The target is the DUF6438 domain-containing protein of Halanaerobium saccharolyticum.

Target sequence: MFKKISLERTACYGHCPIYKLDIFADGKVNYFGELFVRIEGFKSWQLSAESIEKLNEVIYKYDYFNIKEQMVTMMSSDSPSCITEIKMDDGRERKIKNDYGCNQWPLKLKAFENRIDKIVNSEQYVNEDE

Starting minibinder sequence: QFKGAKLKDFKWGDNNLYIEIEQNGKISTLDISLSKDKSDASAKLNGVEITSPKVLRHFRIQMKKRPPDASKEQKRGGAKAILKILKKQ

This is the structural model for those sequences.
């Protein structure tokens, strides 16, 4: 069972959303929007028991603690990173900086990161109208 | 202050960004630059120094992230990001 999940999306050369989520075992979510988001500043909300269960399921399903790096064969400097940090009740901790400008990490890590946003519905504060 | 403003023109130099902003038929100019030793950044709006921490912070990130072979469209996107920050201030 997770004790804490952190997800941060960092700057790119353009206008990529910059924000951080902190998600706790009791379902509390703290959001901070920095730039290029619809809502800047702090927001907090409560996840359902179902959403908390889904978060634990995707940590297991995507095997987050065992994802291995790949040989880097491409790199660009203009892309954002997604930084995840997950602390489990059993004492396991892992922090991964996924630079979207290279292929250091398998695509399933990006899929996992996107599942976190979907499950917690951070889109309500992040996505800007065009 | 800059609601509805449009990017009229832009030019990225090695250590600077020049932007022309059109609003209500008027042109404003924004000049953002690094010092020679790259330790400081500053911005001038219509030749007058302004304080905009978000603009300067993002500009410094952009100078580090700009690809050496950036296309004109990528450079336009970068300039538009700076204008977007101004529009929200």
């Amino acid at each position: 069972m997770f004790k804490k999940i952190s997800l941060e999306r960092t700057a790119c050369y353009g206008h990529c959303p910059i924000y951080k989520l902190d998600i706790f075992a009791d379902g509390k979510v703290n959001y901070f929007g920095e730039l290029f988001v619809r809502i800047e500043g702090f927001k907090s909300w409560q996840l359902s028991a179902e959403s908390i269960e889904k978060l634990n399921e995707v940590i297991y399903k995507y095997d987050y603690f065992n994802i291995k790096e790949q040989m880097v064969t491409m790199m660009s400097s203009d892309s954002p990173s997604c930084i995840t940090e997950i602390k489990m009740d059993d004492g396991r901790e892992r922090k991964i900086k996924n630079d979207y400008g290279c292929n250091q990490w398998p695509l399933k890590l990006k899929a996992f990161e996107n599942r976190i946003d979907k499950i917690v519905n951070s889109e309500q504060y992040v996505n800007e109208d065009e | 202050q800059f609601k509805g403003a449009k990017l009229k023109d832009f030019k990225w130099g090695d250590n600077n960004l020049y932007i022309e902003i059109e609003q209500n038929g008027k042109i404003s100019t924004l000049d953002i630059s690094l010092s020679k030793d790259k330790s400081d950044a500053s911005a001038k709006l219509n030749g007058v120094e302004i304080t905009s921490p978000k603009v300067l912070r993002h500009f410094r990130i952009q100078m580090k992230k700009r690809p050496p072979d950036a296309s004109k469209e990528q450079k336009r996107g970068g300039a538009k990001a700076i204008l977007k920050i101004l529009k929200k201030q």

All structures and outcomes here are computed rather than measured, with each change judged by how a prediction model scores the interface.

The first round makes p.Lys84Gln in the binder's second helix, where the lysine lies against target His15 and Phe36 and forms a salt bridge with target Glu128. The variant ranks worse than the starting design, which remains the reference. Glutamine only grazes the two rings and no longer engages Glu128, which suggests that it is too short to span this patch.

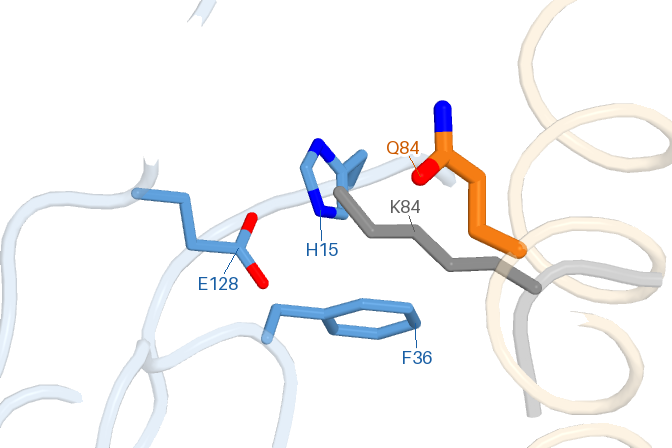
Binder replacement p.Lys84Gln beside target His15, Phe36 and Glu128, with the old side chain in gray, the new one in orange and target residues in blue. Throughout, dashed lines are the polar contacts of just the one model drawn; the text goes by what most predictions agree on, which may be fewer bonds.

Round two tries p.Ala81Leu, a turn earlier on the same helix, where the alanine nestles against target Gly14, His15 and Phe36. Predicted binding is much weaker, and the model cannot place the binder with confidence. A methyl group lets a helix approach a surface closely, and leucine probably needs more room than this site offers.

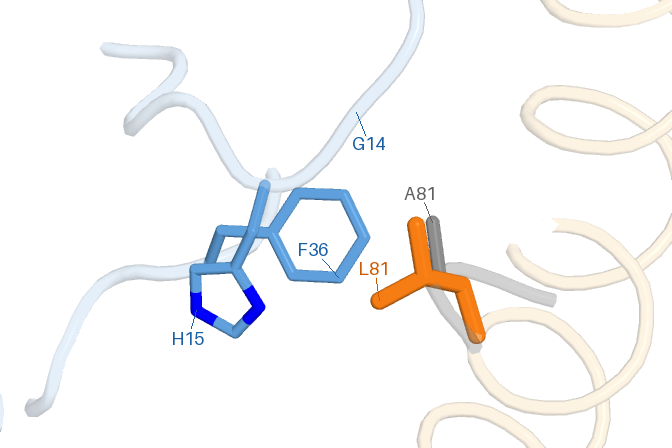
Replacement p.Ala81Leu with target Gly14, His15 and Phe36.

Round three moves to the binder's first helix with p.His58Asn. The histidine hydrogen-bonds to the backbone of target Gly14 and rests on target Leu35 and Phe36. This design comes out far behind in the prediction, with no reliable binding geometry. Asparagine can form hydrogen bonds, but it may lack the reach and ring surface to serve both roles.

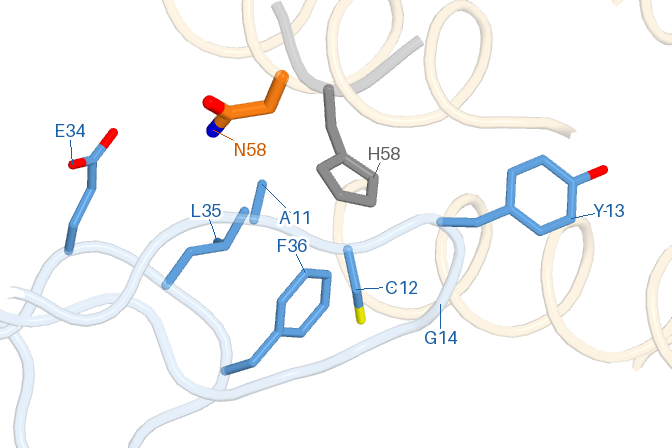
Replacement p.His58Asn, laid onto the earlier design's pose, with target Gly14, Leu35, Phe36 and their neighbors.

In round four, p.Lys54Asn replaces a first-helix lysine that forms a salt bridge with target Glu40. The variant is far inferior by the score, and its position on the target is uncertain. A short, neutral amide cannot reproduce the ion pair, so the loss may mean that this pairing helps to anchor the helix.

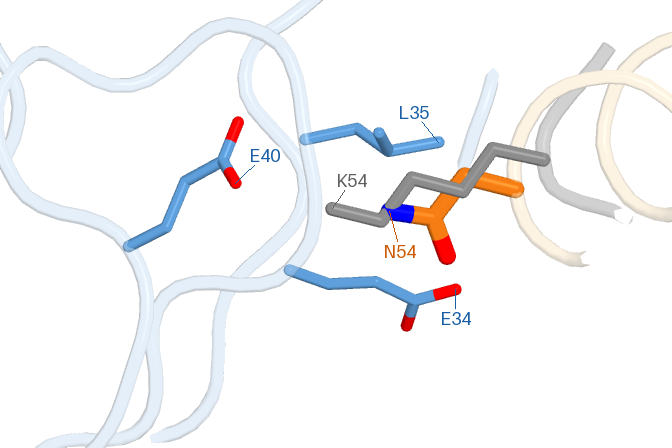
Replacement p.Lys54Asn near target Glu34, Leu35 and Glu40.

Round five introduces p.Lys65Ala at the end of the first helix. The lysine lies along target Ala11, Cys12 and Ser77, hydrogen-bonds to the backbone of target Ser79, and uses its own backbone to bond with Ser77. The design ranks far worse, and no dependable pose emerges. Alanine retains the backbone groups, so the likely loss is the long side chain, with its packing surface and polar tip.

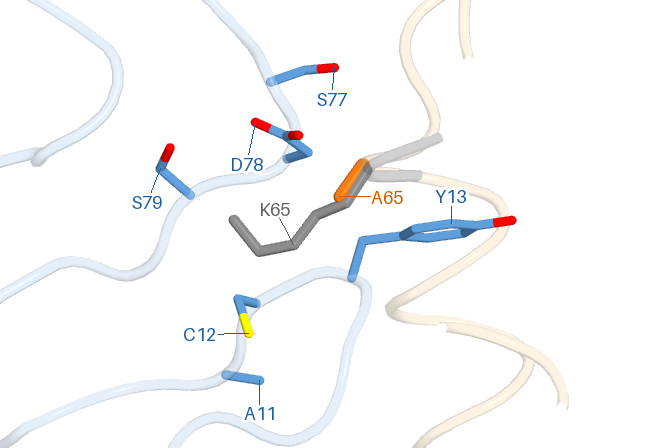
Replacement p.Lys65Ala, laid onto the earlier design's pose, with target Ala11 to Tyr13 and Ser77 to Ser79.

Round six makes p.Lys65Ser, changing the same lysine between the target loops that carry Ala11 and Ser79. Predicted binding is again much weaker than for the reference, and the arrangement of the complex is unresolved. Serine offers a hydrogen-bonding group, but presumably holds it too near the helix to bridge the loops.

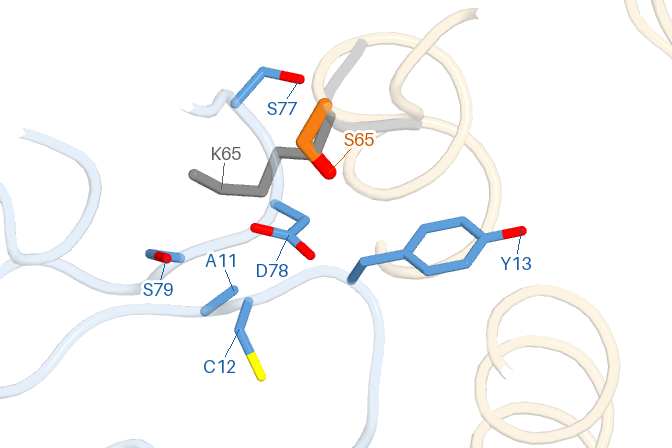
Replacement p.Lys65Ser, superimposed on the earlier design's pose, with target Ala11 to Tyr13 and Ser77 to Ser79.

In round seven, p.His58Phe replaces the histidine that contacts target Gly14, Leu35 and Phe36. The variant falls far behind in the prediction and yields no trustworthy contacts. Phenylalanine supplies a ring but cannot make the side-chain hydrogen bond. Taken with the asparagine result, this suggests that the site needs histidine's combination of shape and polarity.

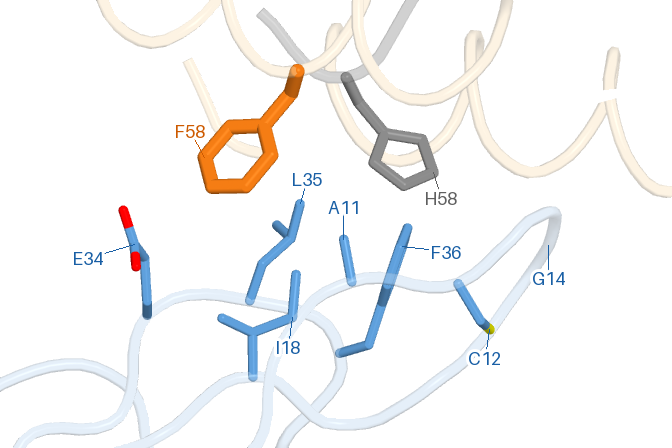
Replacement p.His58Phe among target residues including Gly14, Ile18, Leu35 and Phe36.

Round eight tries p.Trp12Leu in the binder's first strand, where the tryptophan leans on target Tyr13. The design ranks better and becomes the reference, so subsequent rounds carry Leu12. The leucine makes only glancing contact with Tyr13, and the contacts do not explain the gain. A large aromatic side chain appears to be dispensable here.

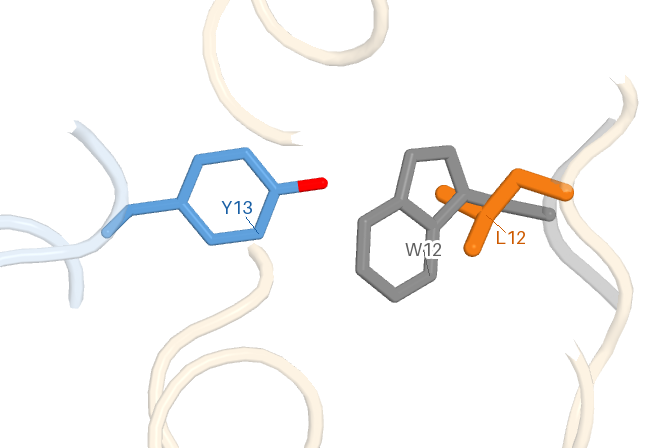
Replacement p.Trp12Leu beside target Tyr13.

Round nine makes p.Ile85Val in the second helix, where the isoleucine sits against target Leu35 and Phe36. By the score, the result is far inferior to the new reference, and the model finds no convincing placement. Valine is also branched and nonpolar but has one carbon fewer, so this hydrophobic patch may depend on a precise fit.

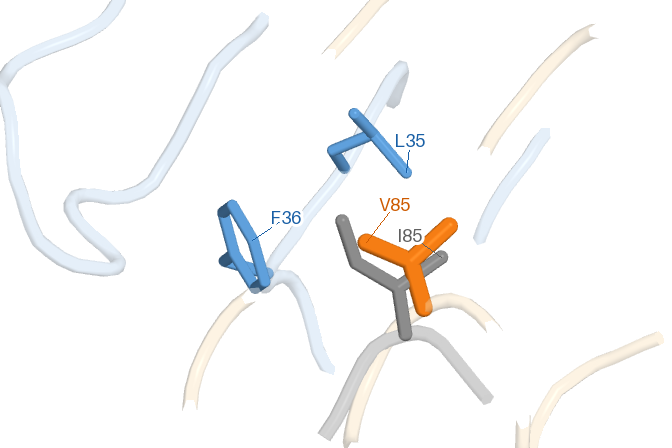
Replacement p.Ile85Val with target Leu35 and Phe36.

In round ten, p.Gln62Leu changes a first-helix glutamine that both touches target Tyr13 and hydrogen-bonds to its backbone. Predicted binding weakens sharply, leaving the pose in doubt. Leucine has comparable bulk but no amide, and it may leave a polar backbone group of the target covered without a partner.

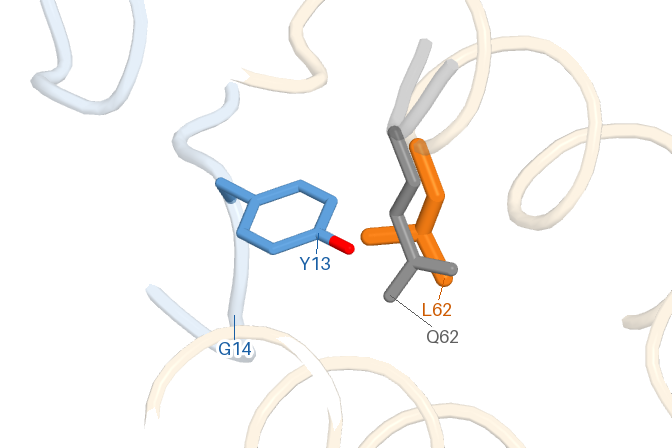
Replacement p.Gln62Leu with target Tyr13 and Gly14.

Round eleven introduces p.Ala81Glu at the alanine facing target Gly14, His15 and Phe36. The variant ranks far worse and cannot be positioned reliably. Since charged glutamate and nonpolar leucine fare alike, excess size is the simplest shared explanation, although burying a charge could add to the cost.

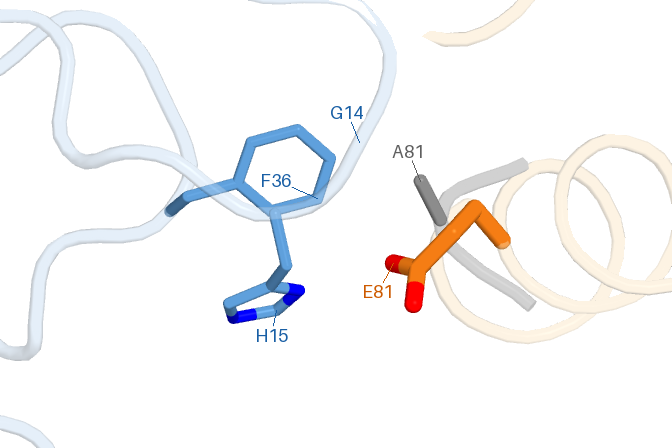
Replacement p.Ala81Glu with target Gly14, His15 and Phe36.

Round twelve tries p.Lys65Phe at the lysine linking target Ala11 and Cys12 with Ser77 and Ser79. It comes out far behind in the prediction. The phenylalanine still lies against Ala11 and Cys12, but the contacts with both serines disappear, hydrogen bonds included. Nonpolar packing on one loop apparently cannot make up for polar attachment to the other.

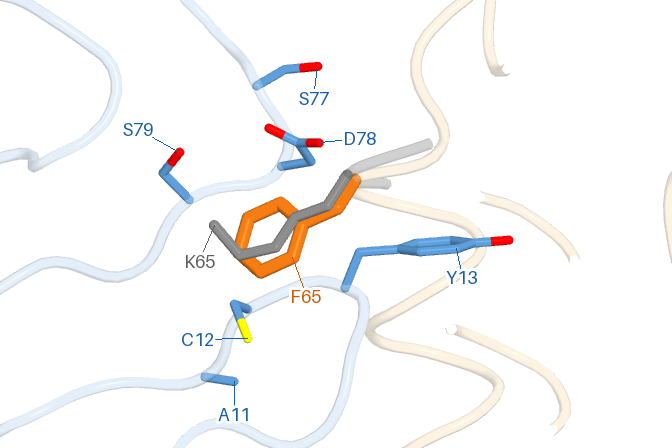
Replacement p.Lys65Phe with target Ala11 to Tyr13 and Ser77 to Ser79.

In round thirteen, p.Lys65Glu reverses the charge of that same lysine, which reaches the backbone of target Ser79. Much weaker binding is predicted, with no settled geometry. A carboxylate cannot donate a hydrogen bond as the lysine's amine does, and nearby target Asp78 may also repel it.

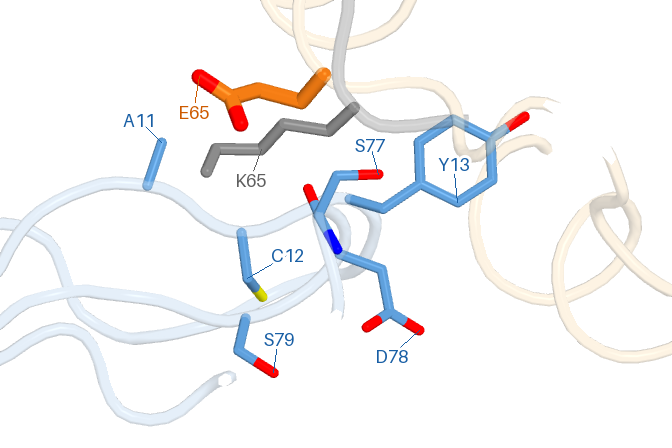
Replacement p.Lys65Glu with target Ala11 to Tyr13, Ser77, Asp78 and Ser79.

Round fourteen makes p.Arg66Met in the loop after the first helix, where the arginine rests against target Tyr13. The design is far inferior by the score. Methionine keeps the Tyr13 contact, but the interface shifts elsewhere. Binder His58 gives up target Gly14 and Phe36 and instead hydrogen-bonds to the backbone and side chain of target Glu34. Binder Ile61 loses target Ala11, while binder Gln62 gains a bond to the Gly14 backbone. Arginine may therefore help to seat the first helix, and the new hydrogen bonds do not appear to compensate for the rearrangement.

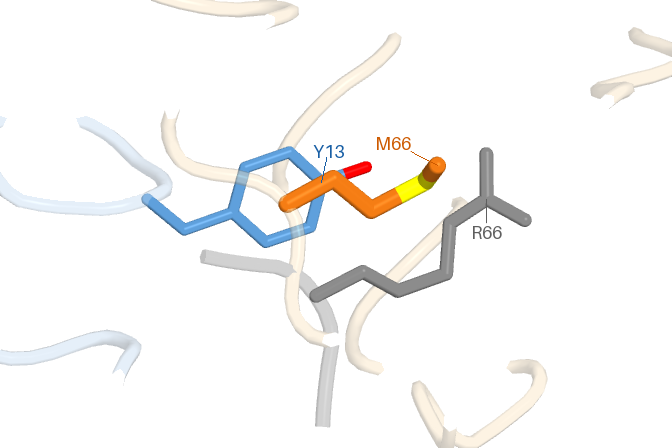
Replacement p.Arg66Met beside target Tyr13.

Round fifteen introduces p.Lys84Tyr at the lysine that covers target His15 and Phe36 and pairs with target Glu128. Predicted binding is stronger, and the design becomes the reference, carrying both Leu12 and Tyr84. The tyrosine lies against all three target residues and hydrogen-bonds to Glu128. Elsewhere, binder Ala81 loses contact with His15, and binder Lys88 loses its salt bridge with Glu128. Read alongside the glutamine result, this suggests that the position needs no positive charge, provided the side chain covers the rings and reaches the carboxylate with a donor.

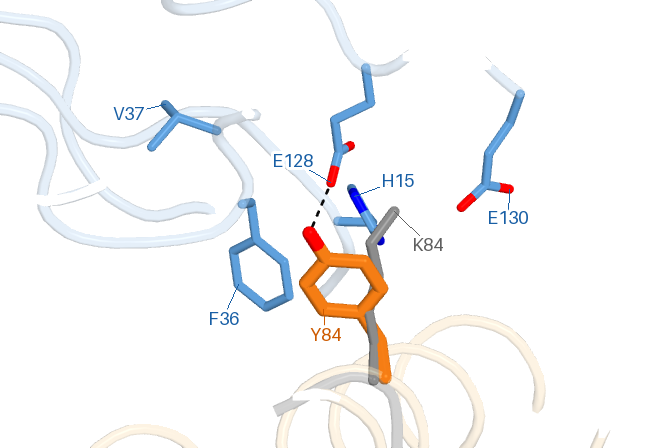
Replacement p.Lys84Tyr with target His15, Phe36, Val37, Glu128 and Glu130.

In round sixteen, p.Ile85Phe replaces the isoleucine adjoining target Leu35 and Phe36. The variant ranks far worse, and the model is unsure where it sits. Both a smaller and a larger nonpolar residue lose heavily here, which points to shape as well as hydrophobicity.

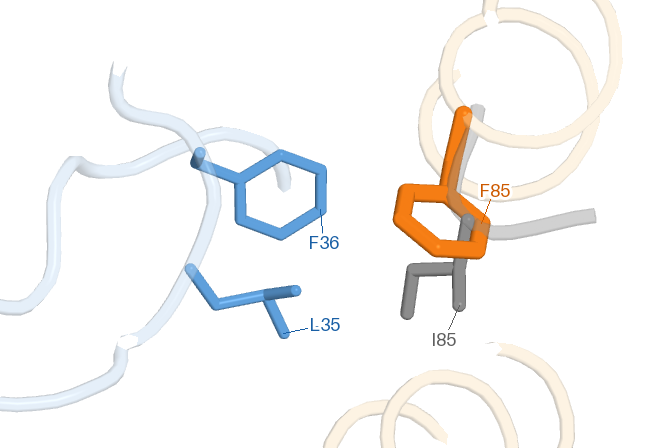
Replacement p.Ile85Phe with target Leu35 and Phe36.

The best design overall is p.Trp12Leu/p.Lys84Tyr, which ranks better than the start and has a confidently predicted interface.

Its sequence is: QFKGAKLKDFKLGDNNLYIEIEQNGKISTLDISLSKDKSDASAKLNGVEITSPKVLRHFRIQMKKRPPDASKEQKRGGAKAILYILKKQ

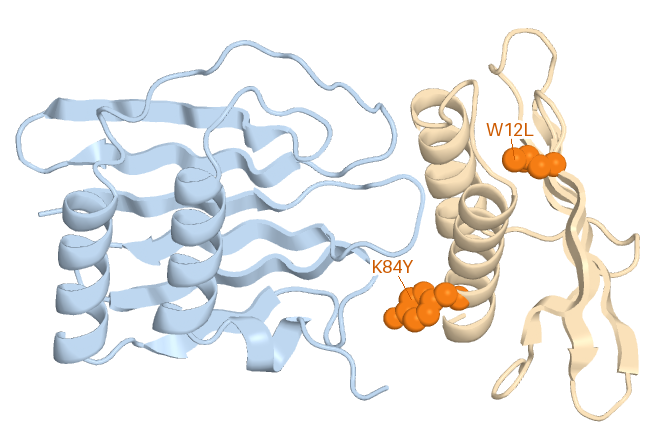
The whole final complex, with the target in pale blue, the binder in pale orange, and binder Leu12 and Tyr84 as orange spheres.

Against this target, the predictions favor two helices fitted closely to a surface made mostly of loops. The first helix needs specific polar side chains: Lys54 to pair with target Glu40, His58 and Gln62 to combine packing with hydrogen bonds to the backbone of target Gly14 and Tyr13, and Lys65 to stretch from target Ala11 and Cys12 to Ser79. In the following loop, arginine is preferred to methionine at position 66. The second helix gathers around target Phe36, where the predictions favor a small alanine at 81, an aromatic ring tipped with a hydrogen-bond donor at 84, and the shape of isoleucine at 85. At binder position 12, leucine is preferred to tryptophan despite making less contact. The predictions argue against adding bulk at 81, resizing 85, shortening the reach of 84, and exchanging the first helix's polar contact residues for shorter, nonpolar or oppositely charged ones.